The starting design is an 80-residue minibinder that lies along an exposed β-strand of its target, a JAB domain-containing protein from Exiguobacterium. Every structure described here is predicted, and every effect on binding is judged from the computed interface rather than measured.

Target sequence: MTMVIDRSVETAIARLLQIGGRGPDPMETARRISDVYPTLRALSQASVHDLCKIEGMTKKKAEQLLAAFTIGIRYVEEPKASMPTIRSPQDAYELLRDELRLLNQEHFVCLYLNTKNQLIARKTLFVGGLNSSIVHPRDVFREALKLSAACFIAVHNHRRMDMFLFY

Starting binder sequence: MKEFPRKLHEGIFEVPDPELLGAIRAYASKPDFRIILIDIYENGAEIQEFRLSPVPGSNAVKAELLQSVTIDDDDPYFRN

Predicted starting complex, target first:
Amino acid sequence: MTMVIDRSVETAIARLLQIGGRGPDPMETARRISDVYPTLRALSQASVHDLCKIEGMTKKKAEQLLAAFTIGIRYVEEPKASMPTIRSPQDAYELLRDELRLLNQEHFVCLYLNTKNQLIARKTLFVGGLNSSIVHPRDVFREALKLSAACFIAVHNHRRMDMFLFY
Amino acid sequence: MKEFPRKLHEGIFEVPDPELLGAIRAYASKPDFRIILIDIYENGAEIQEFRLSPVPGSNAVKAELLQSVTIDDDDPYFRN
């Protein structure tokens, strides 16, 4: 599925076009770009020559815009091996311990791992009050299937001094 | 017996929700699949690892406790 250039992307393009100082209104130039290139895929495949045909574009600005796509592609291509590895339940505890202990409300967080024990997604499935921290197992398993996760770790924070009234 | 009790424990549980049962069956065919539950307390945690096995011909699932560990923040066993 090809992503359509929406208002937030137009704003980001305009900010890129402002770099380097003077020129036509960068929001108008960004809108002209989205009028010519209806999708991010089409824009990413444009030549510098064709981008320069758009009023408000220069060779320098076209090169800057295409460089942003290069950085984005390299970001997506970055190996997942740089993601946290959770080799034991203790690693998961240490990853979340300080964050979850400070929260005033119970949180239910699922960590989804691949076969190499690398974290591929972290999802907070519920934030609750008294007895509203119930997470439906269907949603946990559906997300695991969607991610092709090999393992998931369900993490739930408790406040020991408060639990006599909640259970 | 209810759909996934609030605290999972060893036993056989009915899973009347066909979507959930189907997902459990899909994962049960994977030899490395595990469910790890971590309950975080002020100064430690309780960690339980389970295996789920669908019972053929029924909507029941067997939960098998593979490991149960209590973490104390000061316990050197849990340091890397």

The binder's second strand pairs with the target's strand from Phe152 to His158 through backbone hydrogen bonds. On one face of this shared sheet, binder Ile36, Ile38 and Ile40 meet a largely nonpolar surface that includes target Pro89, Tyr93, Ile153 and Val155. On the other, binder Phe33, Ile35 and the first helix gather around target Phe141. Salt bridges flank this core: binder Asp17 and Glu19 engage the target's Arg138 and Arg142 patch, while binder Asp73 reaches target Arg97 and Arg101.

Each design is built on the best one so far, called the baseline, and compared with it.

## Design 1: Ile36Leu

The Ile36Leu design underperforms the starting baseline in silico and is set aside. Either side chain at this position in the pairing strand touches target Pro89 and Ile153, but with leucine the backbone hydrogen bond to target Phe152 disappears. Binder Ile35 also loses touch with target Phe141, although binder Asp39 gains a hydrogen bond to target His156. Isoleucine branches at its β-carbon and favors an extended backbone, so it may hold the strand in a better shape for pairing.

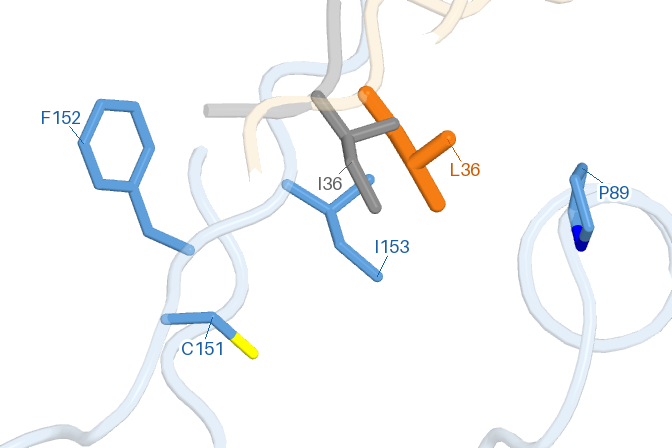
Ile36Leu beside target Pro89, Cys151, Phe152 and Ile153, with the old side chain in gray, the new one in orange and target residues in blue. Here and below, any dashes link polar atoms that lie close in one sampled model; the text goes by what most predictions agree on, which may be fewer bonds.

## Design 2: Leu20Phe + Tyr27Arg

Together, Leu20Phe + Tyr27Arg perform about as well as the baseline, which stays in place. Both lie in the binder's first helix. Leu20 touches target Pro137, Arg138 and Phe141, whereas phenylalanine keeps only Phe141. Tyr27 hydrogen-bonds to the target backbone at Ala144, Leu145 and Ala149, whereas arginine simply rests against Ala150. The binder also shifts, bringing its Phe4 against target Phe108 and Val135, and these new contacts may offset the losses.

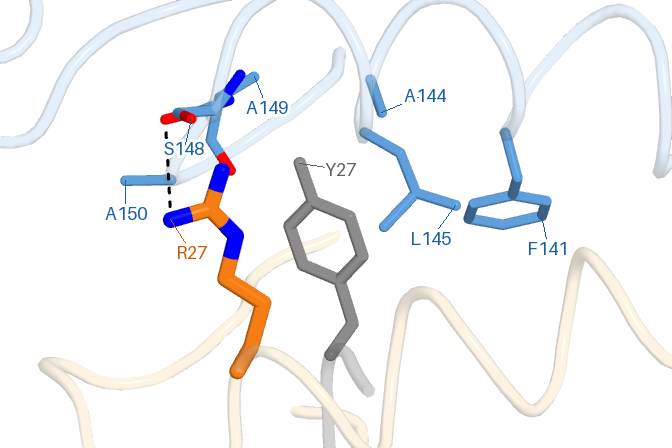
Tyr27Arg with target Phe141, Ala144, Leu145 and Ser148 to Ala150.

## Design 3: Gly57Asn + Arg79Lys

Gly57Asn + Arg79Lys make no appreciable difference in silico and are not kept. Neither loop position has a lasting contact with the target before or after substitution, which probably explains the tolerance. Binder Ile35 parts from target Phe141, and binder Ile36 loses its backbone bond to target Phe152. The same losses accompany Ile36Leu, so they cannot be the whole explanation of that result.

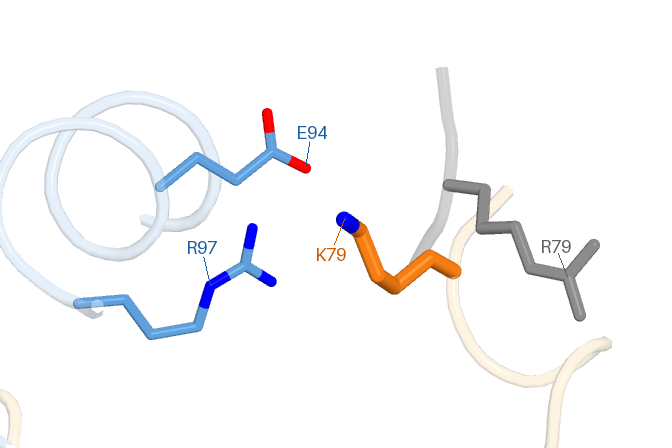
Arg79Lys near target Glu94 and Arg97, with the old binder laid onto the new pose.

## Design 4: Asn80Lys

With Asn80Lys, the design is level with the baseline, and the starting sequence stands. The binder's terminal asparagine only grazes target Glu94. Lysine could in principle pair with that acid, but it finds no steady partner, perhaps because the chain end is too mobile to hold a salt bridge.

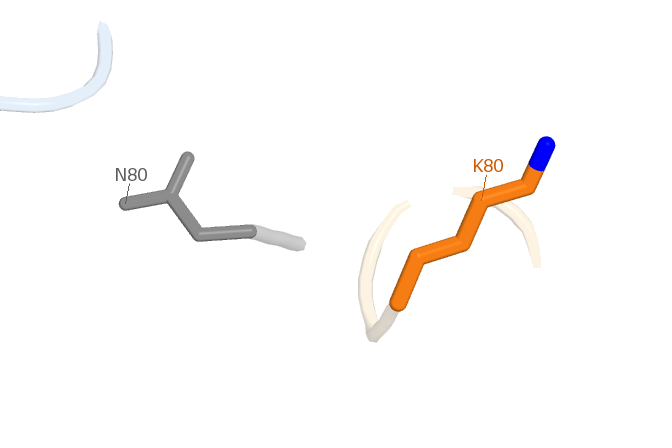
Asn80Lys with the old binder laid onto the new pose and no target residue close enough to be drawn.

## Design 5: Phe33Ala

Phe33Ala outperforms the baseline in silico by a wide margin and is carried forward. In the loop just before the pairing strand, the phenylalanine lies against target Phe141 and Phe152, while alanine merely brushes target Ala150. Its neighbors, however, gain contacts. Binder Tyr27 now reaches target Phe152, binder Lys30 hydrogen-bonds to the backbone of target Ala149, and binder Ile36 meets target Cys151.

The helix gives up some contacts, including that of binder Ala23 with target Phe141. Even so, the likely reading is that the bulky ring keeps the surrounding residues from settling. A side chain can touch the target and still cost more than it contributes.

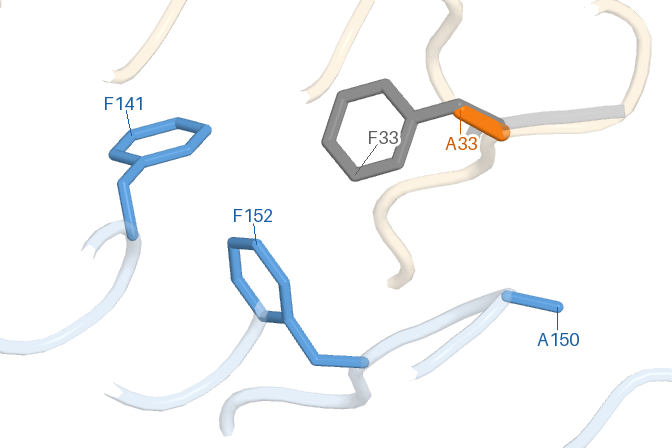
Phe33Ala beside target Phe141, Ala150 and Phe152.

## Design 6: Ile35Val

The Ile35Val design matches the new baseline without replacing it. Valine is shorter by a methyl group, yet it keeps this strand position in contact with target Phe141 and Phe152. Both residues are nonpolar and β-branched, which appears sufficient against these aromatic rings.

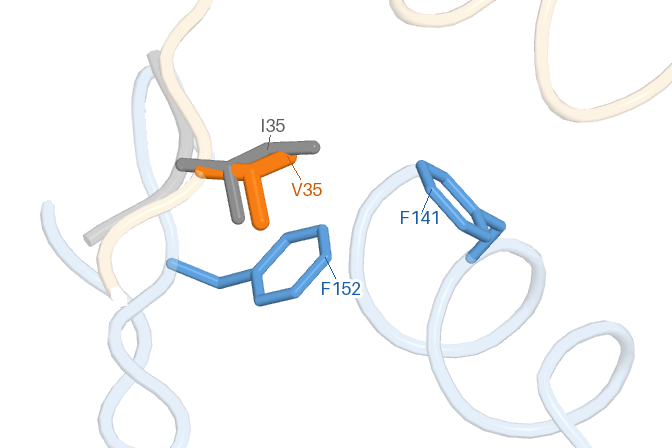
Ile35Val against target Phe141 and Phe152.

## Design 7: Lys30Glu + Ile35Phe

In silico, Lys30Glu + Ile35Phe underperform the baseline severely, and both are dropped. In the binder's loop, glutamate cannot donate the hydrogen bond that lysine makes to the backbone of target Ala149. Phenylalanine at position 35 still touches target Phe141 and Phe152, but the adjacent binder Ile36 parts from target Cys151. A large ring may crowd the same area that Phe33Ala seems to relieve, though the effects of the two substitutions cannot be separated.

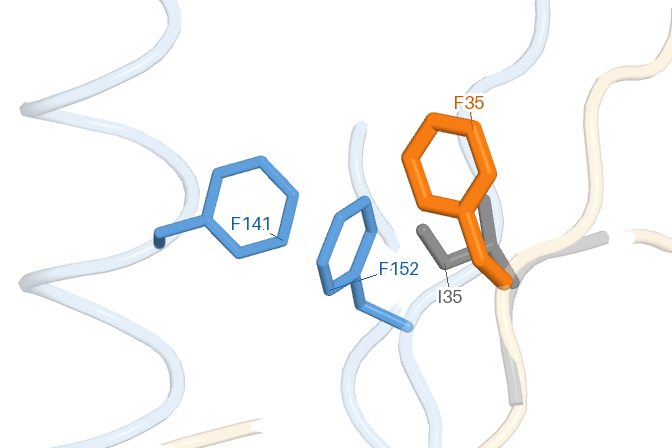
Ile35Phe against target Phe141 and Phe152.

## Design 8: Tyr27Phe

Tyr27Phe leaves computed performance essentially unchanged, so tyrosine stays. In the baseline, this helix residue lies against target Phe141, Ala144 and Phe152 and hydrogen-bonds to the target backbone at Ala150 and Phe152. Phenylalanine lacks the hydroxyl for those bonds, but it keeps the ring contacts and extends them to target Ala150 and Cys151. The hydroxyl seems dispensable, possibly because its bonds do little more than repay the cost of removing it from water.

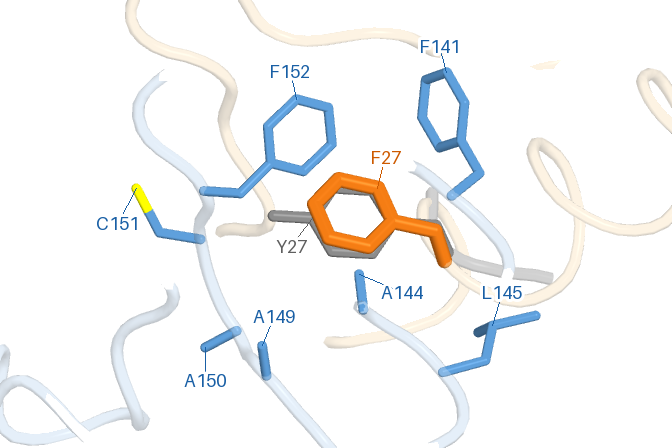
Tyr27Phe among target Phe141, Ala144, Leu145 and Ala149 to Phe152.

## Design 9: Arg34Tyr

The substitution Arg34Tyr underperforms in silico and is not adopted. At the start of the pairing strand, arginine hydrogen-bonds to target Asn117, touches target Cys151 and pairs its backbone with target Phe152. Tyrosine retains only the Cys151 contact. The long, flexible arginine can apparently reach a polar partner while keeping the strand aligned, something the rigid ring does not achieve.

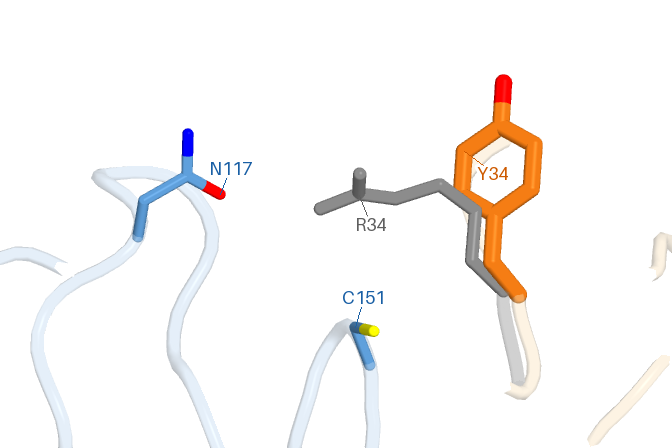
Arg34Tyr with target Asn117 and Cys151.

## Design 10: Val69Ile

Val69Ile outperforms the baseline in silico and joins Phe33Ala in the sequence carried forward. The residue sits in the binder's fourth strand and only skims target Gln90, whether as valine or isoleucine. Elsewhere, binder Lys30 loses its hydrogen bond to target Ala149, which suggests that this bond is not essential. The contacts do not explain the gain.

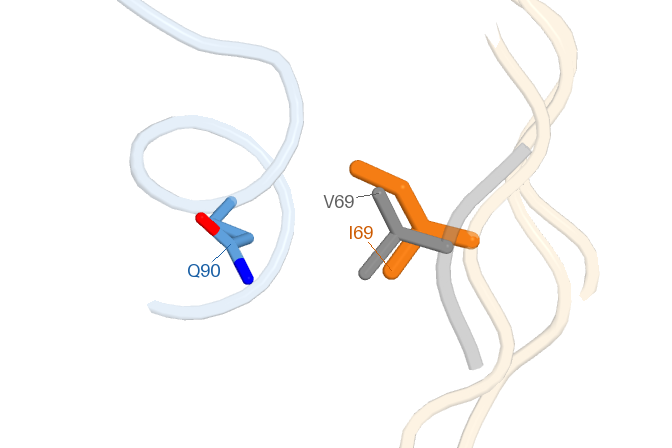
Val69Ile near target Gln90.

## Design 11: Asp17Tyr

The design carrying Asp17Tyr underperforms in silico, leaving the baseline as it is. Aspartate, in the loop before the first helix, forms a salt bridge with target Arg138, while the uncharged tyrosine makes no stable contact. Binder Glu19 also loses its salt bridges to target Arg138 and Arg142, and binder Arg34 its backbone bond to target Phe152. New contacts with target Leu145, Met161 and Leu165 do not make up the difference. The aspartate plausibly helps to position the helix against the target's arginines.

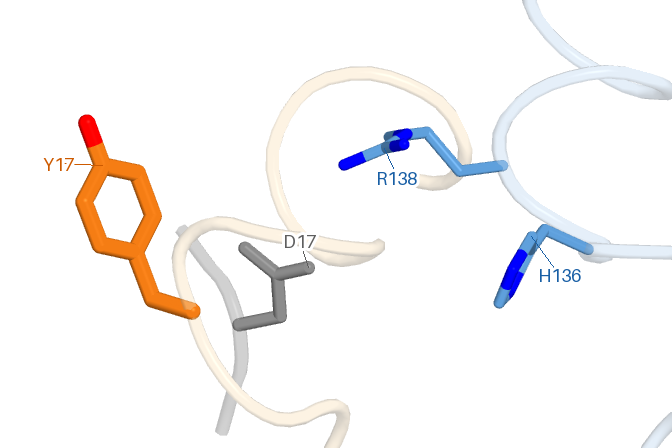
Asp17Tyr near target His136 and Arg138.

## Design 12: Glu3Asp + Ala23Leu

The pair Glu3Asp + Ala23Leu outperforms in silico, and this design becomes the baseline. Loop position 3 has no persistent target contact with either acid. In the helix, alanine scarcely reaches the target, whereas leucine settles against target Arg138, Arg142 and Leu145. Arginine has a nonpolar stem below its charged tip, so leucine is a reasonable partner.

Filling this gap is the more obvious explanation, but neither substitution is tested alone. The binder's amino terminus also gains contacts, with its Met1 on target Phe141 and its Pro5 on target Phe108 and Val135.

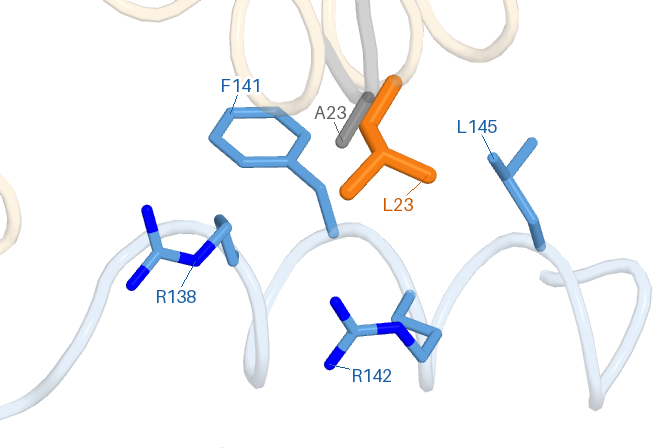
Ala23Leu with target Arg138, Phe141, Arg142 and Leu145.

## Design 13: Ile38Glu + Ile47Leu

Combining Ile38Glu + Ile47Leu gives a design that underperforms in silico and is discarded. Binder Ile38, central in the pairing strand, nestles among target Ala92, Tyr93, Ile153 and Val155. Glutamate preserves the backbone bonds, but of those neighbors it touches only Val155. Leucine at position 47, in the third strand, maintains contact with target Pro89, and the binder as a whole shifts. A charge in a nonpolar site is a likely cost, although the leucine may contribute too.

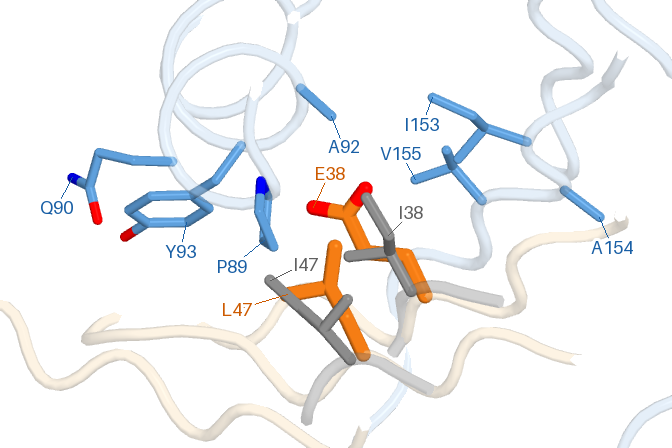
Ile38Glu + Ile47Leu with target Pro89, Gln90, Ala92, Tyr93 and Ile153 to Val155.

## Design 14: Ile47Phe

Ile47Phe underperforms the baseline in silico, so isoleucine is retained. Both side chains touch target Pro89, and the losses appear elsewhere: binder Met1 leaves target Phe141, and binder Phe4 leaves target Val140 and Phe152. A preference for a compact, β-branched residue would fit both this design and the one containing Ile47Leu, but the local contacts offer no clear cause.

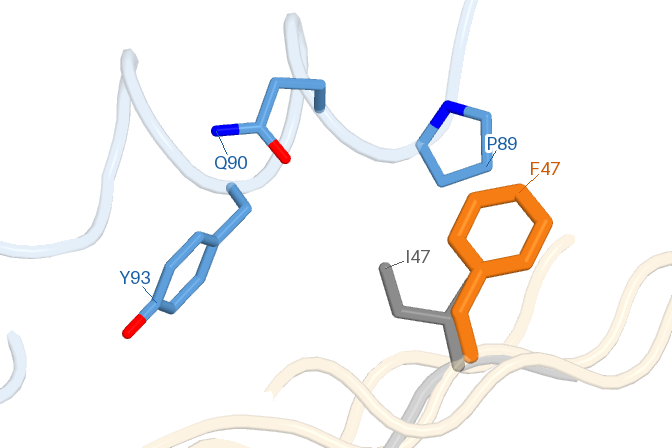
Ile47Phe beside target Pro89, Gln90 and Tyr93.

## Design 15: Pro5Glu

Pro5Glu comes out on a par with the baseline and is not taken up. In the binder's amino-terminal loop, proline rests on target Phe108 and Val135, whereas glutamate touches and hydrogen-bonds to target His156. Binder Met1 moves from target Phe141 to the proline's former partners, while binder Phe4 loses some contacts. This segment seems able to adopt different arrangements of similar merit.

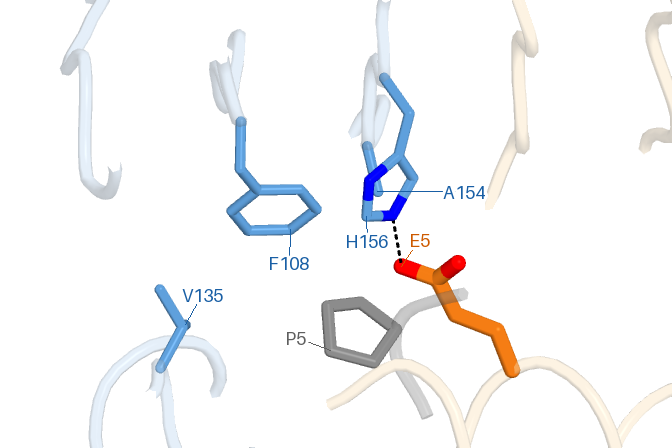
Pro5Glu with target Phe108, Val135, Ala154 and His156.

## Design 16: Ile40Tyr

With Ile40Tyr, the binder underperforms in silico and the baseline holds. Near the end of the pairing strand, isoleucine fits against target Tyr93, Leu100, Val155 and Asn157. Tyrosine keeps these neighbors, adds target Leu96 and Arg97, and hydrogen-bonds to the target backbone at Ala92 and Tyr93. However, its own backbone bond to target His158 is lost, as are contacts made by binder Met1 and Phe4. The larger ring may gain its reach by prying the paired strands apart at their end.

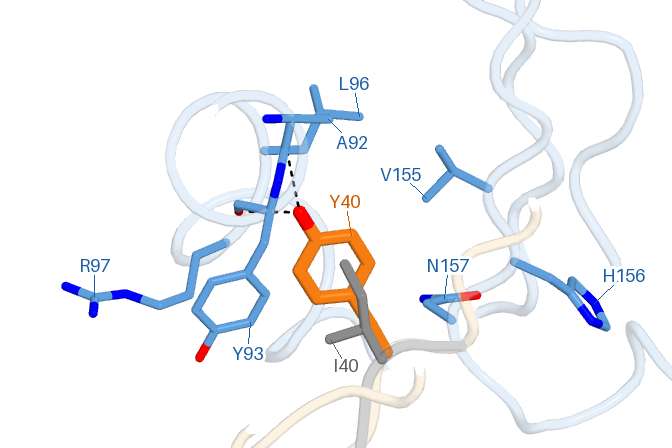
Ile40Tyr among target Ala92, Tyr93, Leu96, Arg97 and Val155 to Asn157.

## What the target wants from a binder

The best design overall is Design 12, which carries Glu3Asp + Ala23Leu + Phe33Ala + Val69Ile. It far outperforms the starting design in silico, and its interface is predicted with confidence.

Final binder sequence: MKDFPRKLHEGIFEVPDPELLGLIRAYASKPDARIILIDIYENGAEIQEFRLSPVPGSNAVKAELLQSITIDDDDPYFRN

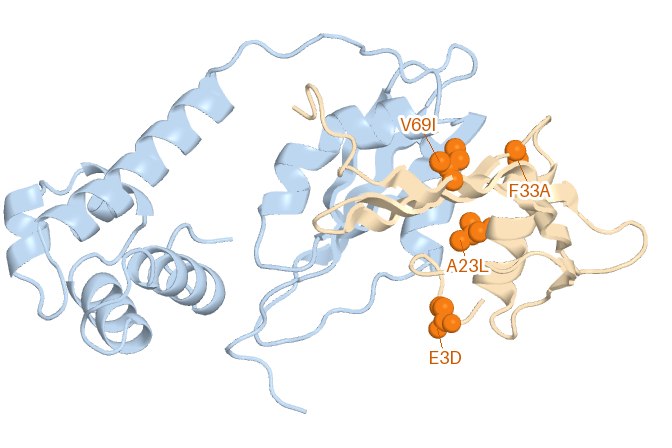
The whole final complex, with the target in pale blue, the binder in pale orange and the side chains that differ from the start as orange spheres.

The predictions favor a binder strand, spanning positions 34 to 40, that pairs with the target backbone from Phe152 to His158. Nonpolar, β-branched side chains suit it: isoleucine at 36, 38 and 40, and isoleucine or valine at 35. Arginine is preferred to tyrosine at binder position 34, and isoleucine is favored at 47 and 69 in the other strands.

Around target Phe141 and Phe152, the favored arrangement has a small residue at binder position 33, with tyrosine or phenylalanine serving about equally at 27. The best design also places binder Leu23 against the target helix, and it keeps acids at binder positions 17, 19 and 73 opposite the target's arginines. The substitutions tried at binder loop positions 5, 57, 79 and 80 matter little.

The predictions argue against aromatic bulk at binder positions 33, 40 and 47, leucine at 36, and trading the acid at 17 for tyrosine. With less certainty, because each comes with another substitution, they also disfavor a ring at 35 and a charge at 38. Above all, they favor side chains that fit the available space and let the paired strands lie together, even when a larger residue would touch more of the target.